Q: The target is a 3-keto-disaccharide hydrolase domain-containing protein from Hymenobacter.

Target sequence: MKKNNLRQGILLAFAALSVAWQVPGLQESFEAVLVGKLPAEWSAVFGTWAVTTDGANKVLYQTAKSRGSQFNRVVADRSAFQNGSVAVRLKAMAGSEDRGGGLMWRYRDANNYYVVRANPLEKNVVAYKVQQGRRTDLPLVGRGKTYGLHAPMASNRWHTLKVTAQGNLFTVFWDGKQLYQVRDDAFTAAGKVGLWSKADSQTMFDDLAVTP

Starting minibinder: MSDEVIIPANVRVYKDGSDEPRYYRFRAKTTDPDIDDDDIRSKFIQYVLANEPGFARDYLESGYRIRIERR

In silico complex, binder last:
């Protein structure tokens, strides 16, 4: 009589726990900021930036009447953005040399960042890079260098500007609608977000939202 | 204290889908001589939107490529 020794092997399956690293978003409504101030750990790079009231709402207002070649900029110093979305509401109040406002992303320093801006005098939304201090409009995927694209807009009206980023591909949205995409490799690393206007543009901003 | 300067520019405008440019001689007025070609393009776009209604419609609906050549 043969003794059958059956050893049952215990298969140990190790379930790997994946811990997703979550980069905190940023939501800035300016409601907790005193009138006349910036949020804590925001820096005015150029121009005059302060919280003010617009009706019952608190907004960030750029009021400097800078020279035609100058960019007014404020940066959220603790922000970090590589991929995801960044959005802001903007209202262009005044300006004759220029009028409008924009978003900056992957901001390294005052001479190296991406920016998209809306201009009610031109009725367009234009994406640029600023690299080594030189501003260059970005070619649109499938269309080339058209100097952005036209979109319905008006002075003294709230509009929403949004950019999504995935690697070197940026998608631009205006009032919730996708306008176009641009592709660029100049700034691949995470960088700060900020707000932008040009020259004598006086522009209100509200509800900055960064979603990784 | 601030003096206006005139920056003369030749402007070529290509409507999307066309190889036939429209040619403009443009005089950009500014108090800042350091404005760049994007600034001159901005001023030109503002000008045509205000003064050239048929062109404005085509610009808004069709898109243009705009090339600045300083003189």

A: All structures and binding outcomes here are computed, and none has been measured.

Q: What does Asp39→Glu do? The binder's Asp39 forms salt bridges with the target's Arg135 and Lys198.

A: It is predicted to weaken binding sharply. Glu39 keeps those bridges and binder Thr31 gains hydrogen bonds, but binder Asp32 loses its hold on the target's Arg67 and Gly68. The longer side chain may shift the neighboring loop.

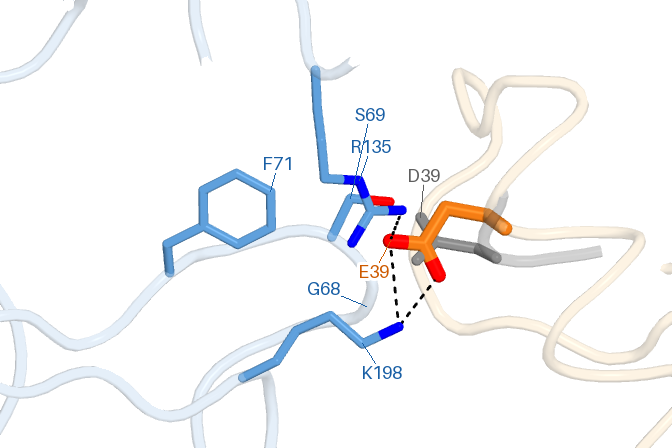
Asp39→Glu near target Arg135 and Lys198, with the old side chain gray, the new one orange and target residues blue. Only one of the repeated predictions is pictured each time, with dashes for its possible hydrogen bonds; the text goes by what most predictions agree on, which may be fewer bonds.

Q: And Asp36→Pro/Asp38→Trp? Both aspartates pair with the target's Arg135, and Asp38 also meets its Tyr147 and lies near Asp137.

A: Predicted affinity is far lower, with no reliable placement of the binder. Losing both charges, or stiffening the loop with proline, could be responsible.

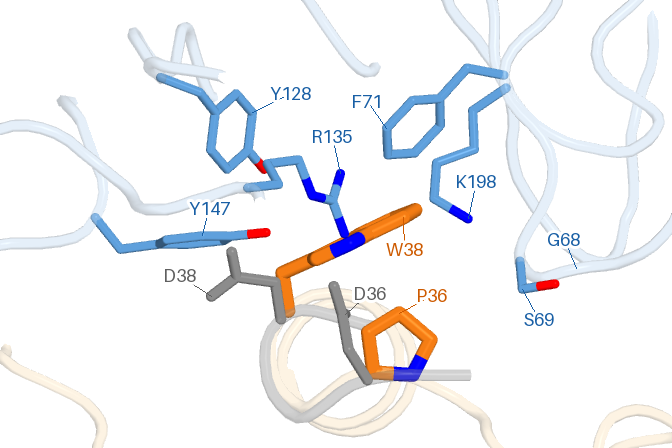
Asp36→Pro/Asp38→Trp overlaid on the earlier pose, near target Tyr128, Arg135 and Tyr147.

Q: How about Ser42→Asn/Leu60→Arg/Gly63→Trp? Ser42 hydrogen-bonds to the target's Glu122, Leu60 rests against its His150, and Gly63 grazes its Arg143.

A: These are predicted to destabilize the complex greatly. Asn42 and Arg60 keep the same partners, while Trp63 lies against the target's Arg143, Thr146 and Leu149. The contacts don't explain the loss.

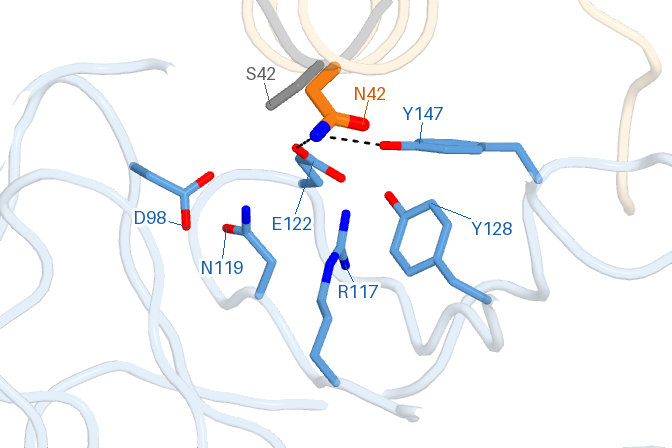
Ser42→Asn near target Asn119, Glu122 and Tyr128.

Q: What about Asp39→Glu/Tyr59→Pro? Asp39 bridges to the target's Arg135 and Lys198, and Tyr59 hydrogen-bonds to its Asn124.

A: Predicted affinity drops steeply, and the binding geometry is uncertain. Glu39 is already costly alone, and proline may also disrupt the binder's second helix.

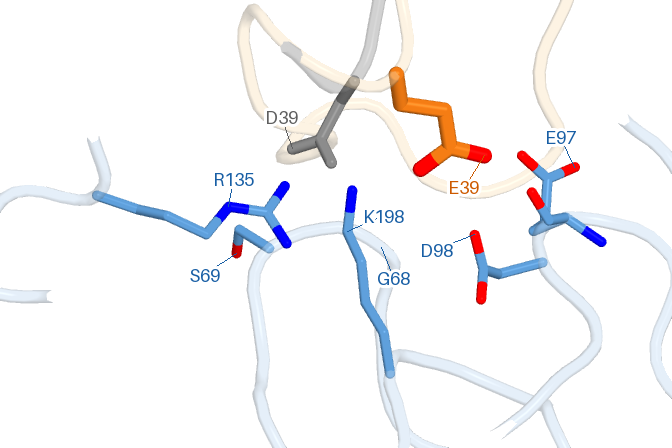
Asp39→Glu near target Arg135 and Lys198.

Q: And Asp38→Trp/Gln46→Leu? Asp38 contacts the target's Arg135 and Tyr147, close to its Asp137, while Gln46 leans on its Leu121.

A: The pair is predicted to strengthen binding, making this the best design so far. Trp38 lies against the target's Tyr128, Arg135, Asp137 and Tyr147, and Leu46 against its Leu121 and Glu122. Burying more surface and removing repulsion from Asp137 probably help, though the edits aren't separated here. Trp38 is evidently acceptable, which casts suspicion on Pro36 in the earlier pairing.

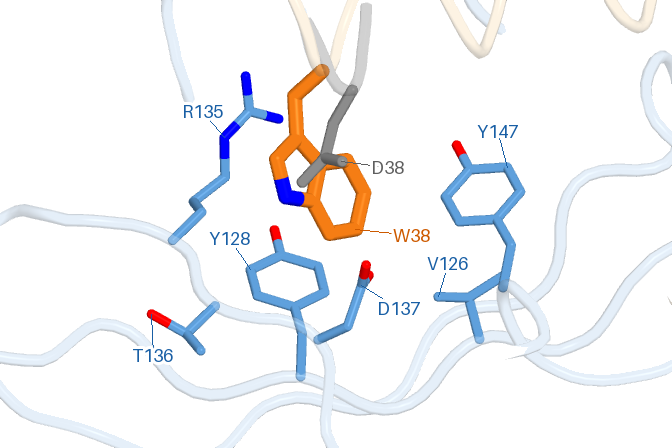
Asp38→Trp among target Tyr128, Arg135, Asp137 and Tyr147.

Q: From there, what does Arg41→Leu/Lys43→Ile/Tyr59→Phe do? Arg41 pairs with the target's Asp137 and touches its Tyr147, Lys43 pairs with its Glu97, and Tyr59 now only brushes its Asn124 and Tyr147.

A: It is predicted to weaken binding severely, leaving no dependable pose. Hydrophobic side chains cannot replace salt bridges to those target acids, which is the likely cost.

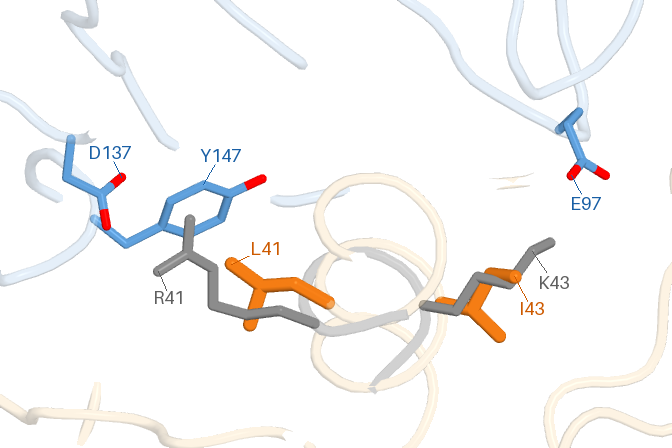
Arg41→Leu/Lys43→Ile overlaid on the earlier pose, near target Glu97, Asp137 and Tyr147.

Q: How does Tyr59→Met/Tyr64→Met fare? Tyr59 skims the target's Asn124 and Tyr147, and Tyr64 its Lys145.

A: Predicted affinity is much lower, and the binder finds no convincing position. Such light contacts don't explain that; perhaps the rings support the binder's own fold.

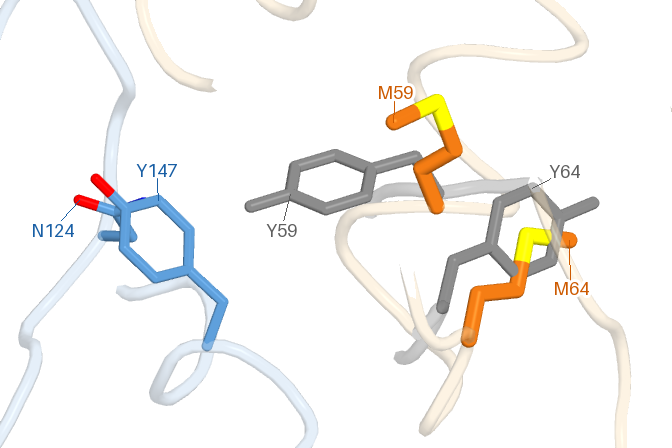
Tyr59→Met/Tyr64→Met overlaid on the earlier pose, near target Asn124 and Tyr147.

Q: And Asp32→Thr/Pro33→Tyr/Asp39→Trp? Asp32 pairs with the target's Arg67 and hydrogen-bonds to its Gly68 and Ser69. Pro33 has no lasting contact, and Asp39 bridges to the target's Arg135 and Lys198.

A: The variant is predicted to destabilize the complex badly, and its pose is unresolved. Stripping acids from this basic part of the target is a plausible cause.

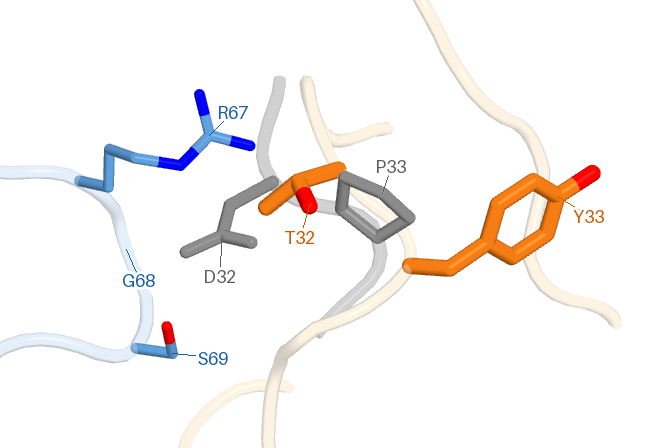
Asp32→Thr/Pro33→Tyr overlaid on the earlier pose, beside target Arg67, Gly68 and Ser69.

Q: What about Asp36→Pro/Lys43→Met/Gly63→Ala? Asp36 pairs with the target's Arg135 and Lys43 with its Glu97, while Gly63 has no regular partner.

A: Predicted affinity falls a long way, with no trustworthy arrangement. The loss of both salt bridges may matter, as may tighter backbone limits in the binder's loops.

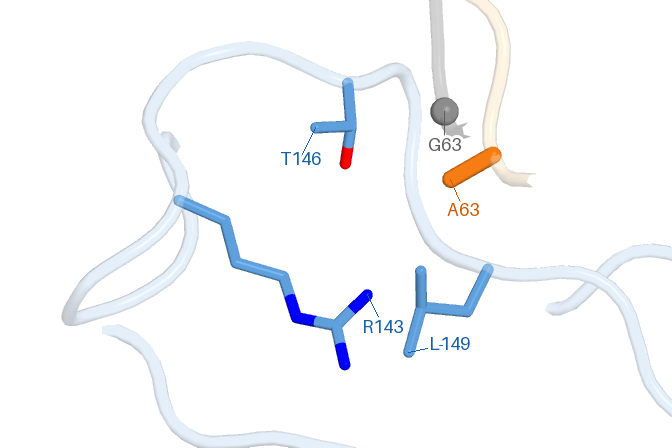
Gly63→Ala near target Arg143, Thr146 and Leu149.

Q: And Asp34→Asn/Ile45→Glu? Asp34 just reaches the target's Ser69, and Ile45 sits against its Glu122 and Tyr147.

A: This is predicted to weaken binding greatly, and the model cannot place the binder with confidence. Glu45 would probably put a negative charge beside the target's Glu122, where a nonpolar group fits.

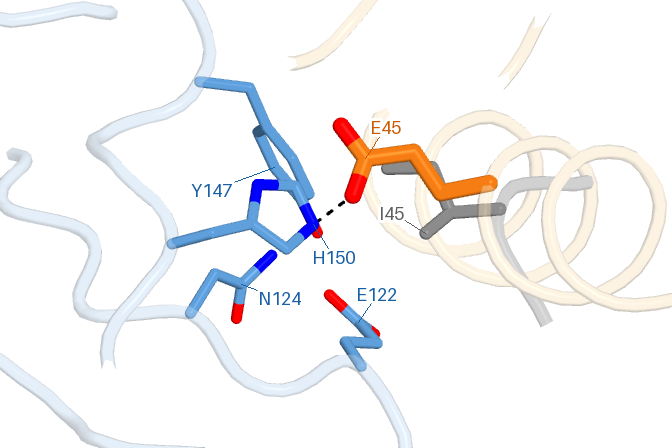
Ile45→Glu near target Glu122 and Tyr147.

Q: How about Ile45→Val/Leu49→Asn/Asp58→Lys? Ile45 touches the target's Glu122 and Tyr147, Leu49 touches its Glu122, and Asp58 makes no steady contact.

A: Together they are predicted to stabilize the complex, giving a new best design so far. Val45 keeps the same neighbors, Asn49 hydrogen-bonds to the backbone of the target's Glu122, and Lys58 stays unengaged. Binder Glu61 gains contacts with the target's Leu149 and His150, as binder Leu60 leaves His150. The added hydrogen bonds may help, but no single edit can take the credit.

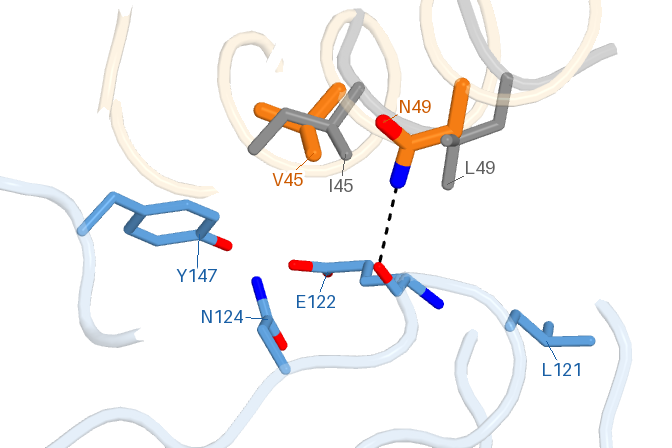
Ile45→Val/Leu49→Asn near target Leu121, Glu122 and Tyr147.

Q: On that design, what does Asn49→His/Leu60→Gln/Glu61→Met do? Asn49 bonds to the target's Glu122 backbone, Leu60 grazes its Thr146, and Glu61 engages its Arg143, Leu149 and His150.

A: Predicted affinity is lower. His49 keeps the backbone bond and also touches the target's Lys123, but neither Gln60 nor Met61 holds a contact. Losing Glu61's interactions is the likeliest reason.

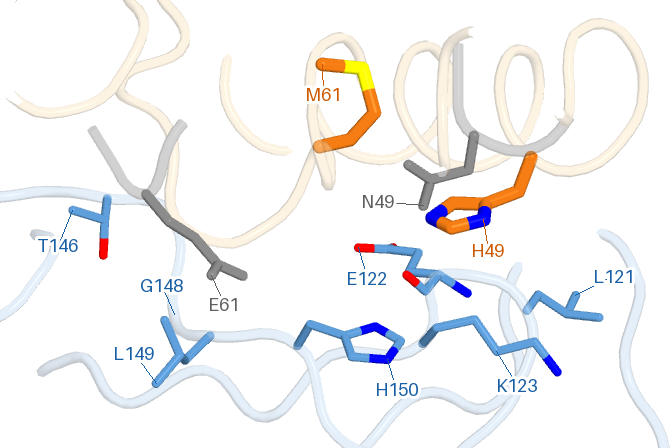
Asn49→His/Glu61→Met near target Glu122, Lys123, Leu149 and His150.

Q: And Trp38→Asp/Leu60→Arg? Trp38 covers the target's Tyr128, Arg135, Thr136, Asp137 and Tyr147, while Leu60 brushes its Thr146.

A: The pair is predicted to weaken binding substantially. Asp38 still touches the target's Tyr128 but brings a like charge near its Asp137. Arg60 bonds to the target's His150, while binder Glu61 loses its hold there. Both edits may contribute, since Arg60 also appears in an earlier unfavorable variant.

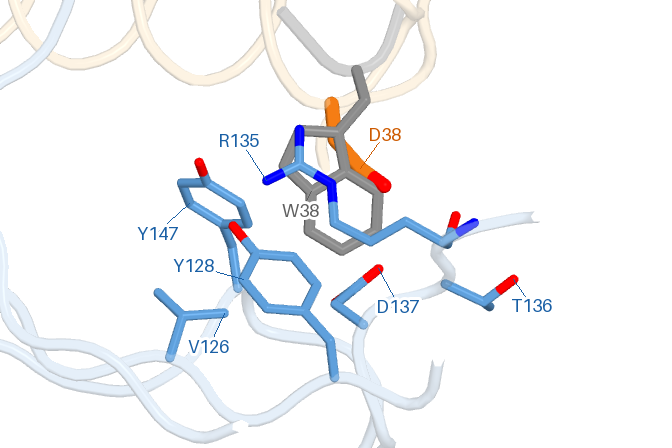
Trp38→Asp among target Tyr128, Arg135, Asp137 and Tyr147.

Q: What about Asp34→Glu/Asp39→Leu/Val45→Ile? Asp34 now pairs with the target's Arg67, Asp39 with its Arg135 and Lys198, and Val45 meets its Glu122 and Tyr147.

A: Predicted affinity is far lower, and no credible pose emerges. Leu39 is the main suspect, since it cannot form salt bridges, whereas Ile45 is accommodated in earlier designs.

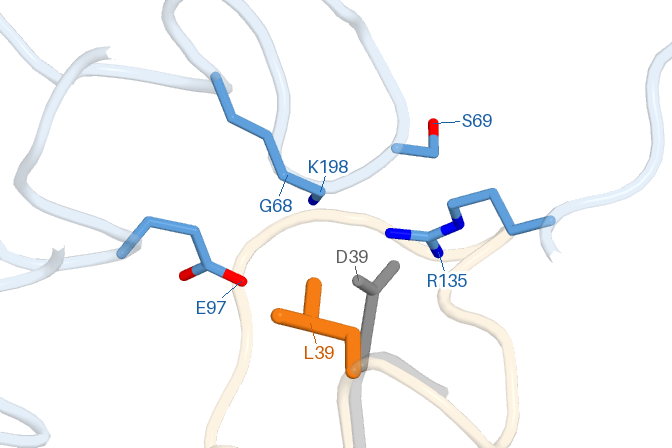
Asp39→Leu overlaid on the earlier pose, near target Arg135 and Lys198.

Q: And Asn10→Asp? Asn10, in the binder's first strand, has no consistent target contact.

A: It is predicted to strengthen binding, so this becomes the best design so far. Asp10 doesn't engage the target either, but binder Leu60 and Gly63 gain backbone hydrogen bonds to the target's Tyr147 and Arg143, and binder Arg41 nears the like-charged target Lys145. The effect seems indirect, and the contacts don't reveal how it arises.

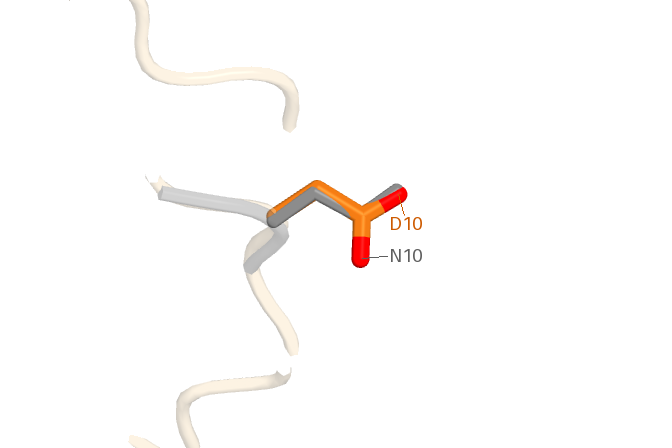
Asn10→Asp, with no target residue close enough to draw.

Q: With that in place, how does Asp32→Leu/Asp39→Glu/Arg41→Lys fare? Asp32 grips the target's Arg67, Gly68 and Ser69, Asp39 bridges to its Arg135 and Lys198, and Arg41 contacts its Asp137 and Tyr147, near Lys145.

A: These edits are predicted to destabilize the complex markedly. Glu39 keeps its bridges, but Leu32 touches only the target's Gly68, and Lys41 keeps only its Tyr147. Binder Thr30 and Thr31 also release the target's Glu97. The thinner polar network probably outweighs contacts gained elsewhere.

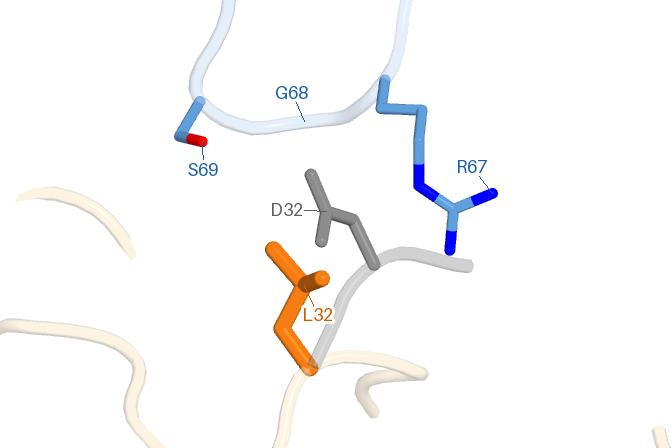
Asp32→Leu beside target Arg67, Gly68 and Ser69.

Q: And Arg57→Leu/Leu60→Val/Glu61→Phe? Arg57 rests on the target's His150, Leu60 bonds to its Tyr147 backbone, and Glu61 engages its Arg143, Leu149 and His150.

A: Predicted affinity is much lower. Leu57 still meets the target's His150 and Phe61 touches its Asn124 and His150, but the hydrogen bonds from binder positions 60 and 61 vanish, as does Gly63's to target Arg143. Nonpolar contact apparently cannot make up for them.

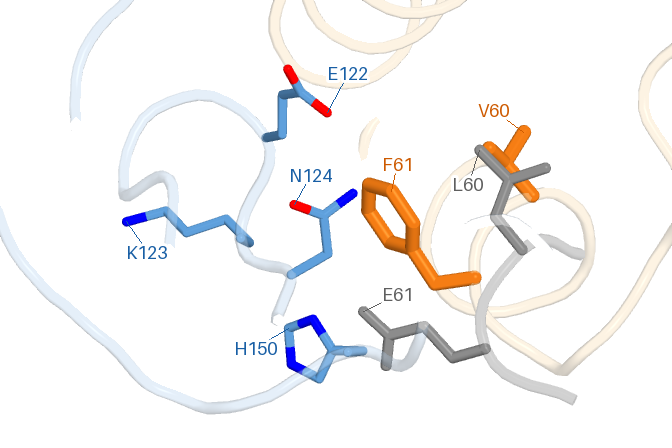
Leu60→Val/Glu61→Phe near target Asn124 and His150, with the old binder overlaid on the new pose.

Q: Which design comes out best overall?

A: The one carrying Asn10→Asp/Asp38→Trp/Ile45→Val/Gln46→Leu/Leu49→Asn/Asp58→Lys. Its predicted affinity is far higher than the starting design's, and its interface is modelled with confidence.

Final sequence: MSDEVIIPADVRVYKDGSDEPRYYRFRAKTTDPDIDDWDIRSKFVLYVNANEPGFARKYLESGYRIRIERR

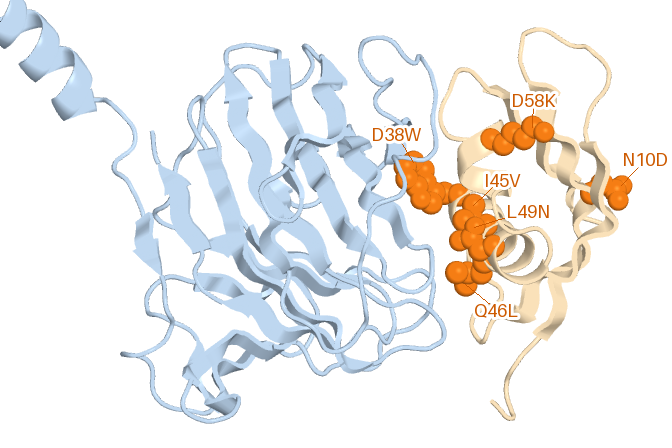
The final complex, with the target pale blue, the binder pale orange and side chains that differ from the start as orange spheres.

Q: What does this target want from a binder?

A: The predictions favor acids at binder positions 32, 34, 36 and 39, facing the target's Arg67, Arg135 and Lys198. At 39 they prefer aspartate, as even glutamate alone is costly. Binder Arg41 and Lys43 supply positive charges for the target's Asp137 and Glu97.

Along the binder's first helix, they favor a large aromatic at 38 over the target's Tyr128 and Arg135, aliphatic side chains at 45 and 46 by its Leu121, Glu122 and Tyr147, and hydrogen bonding to its Glu122 from Ser42 and Asn49. Binder Leu60, Glu61, Gly63 and Tyr64 secure the target loop from Arg143 to His150, largely through backbone hydrogen bonds. Away from the interface, aspartate is preferred to asparagine at binder position 10.

They disfavor trading salt bridges for hydrophobic groups, placing acids beside the target's Glu122 or Asp137, putting proline at binder position 36, and replacing binder Tyr59 or Glu61. Most of these preferences are inferred from combined edits, so each position's share remains uncertain.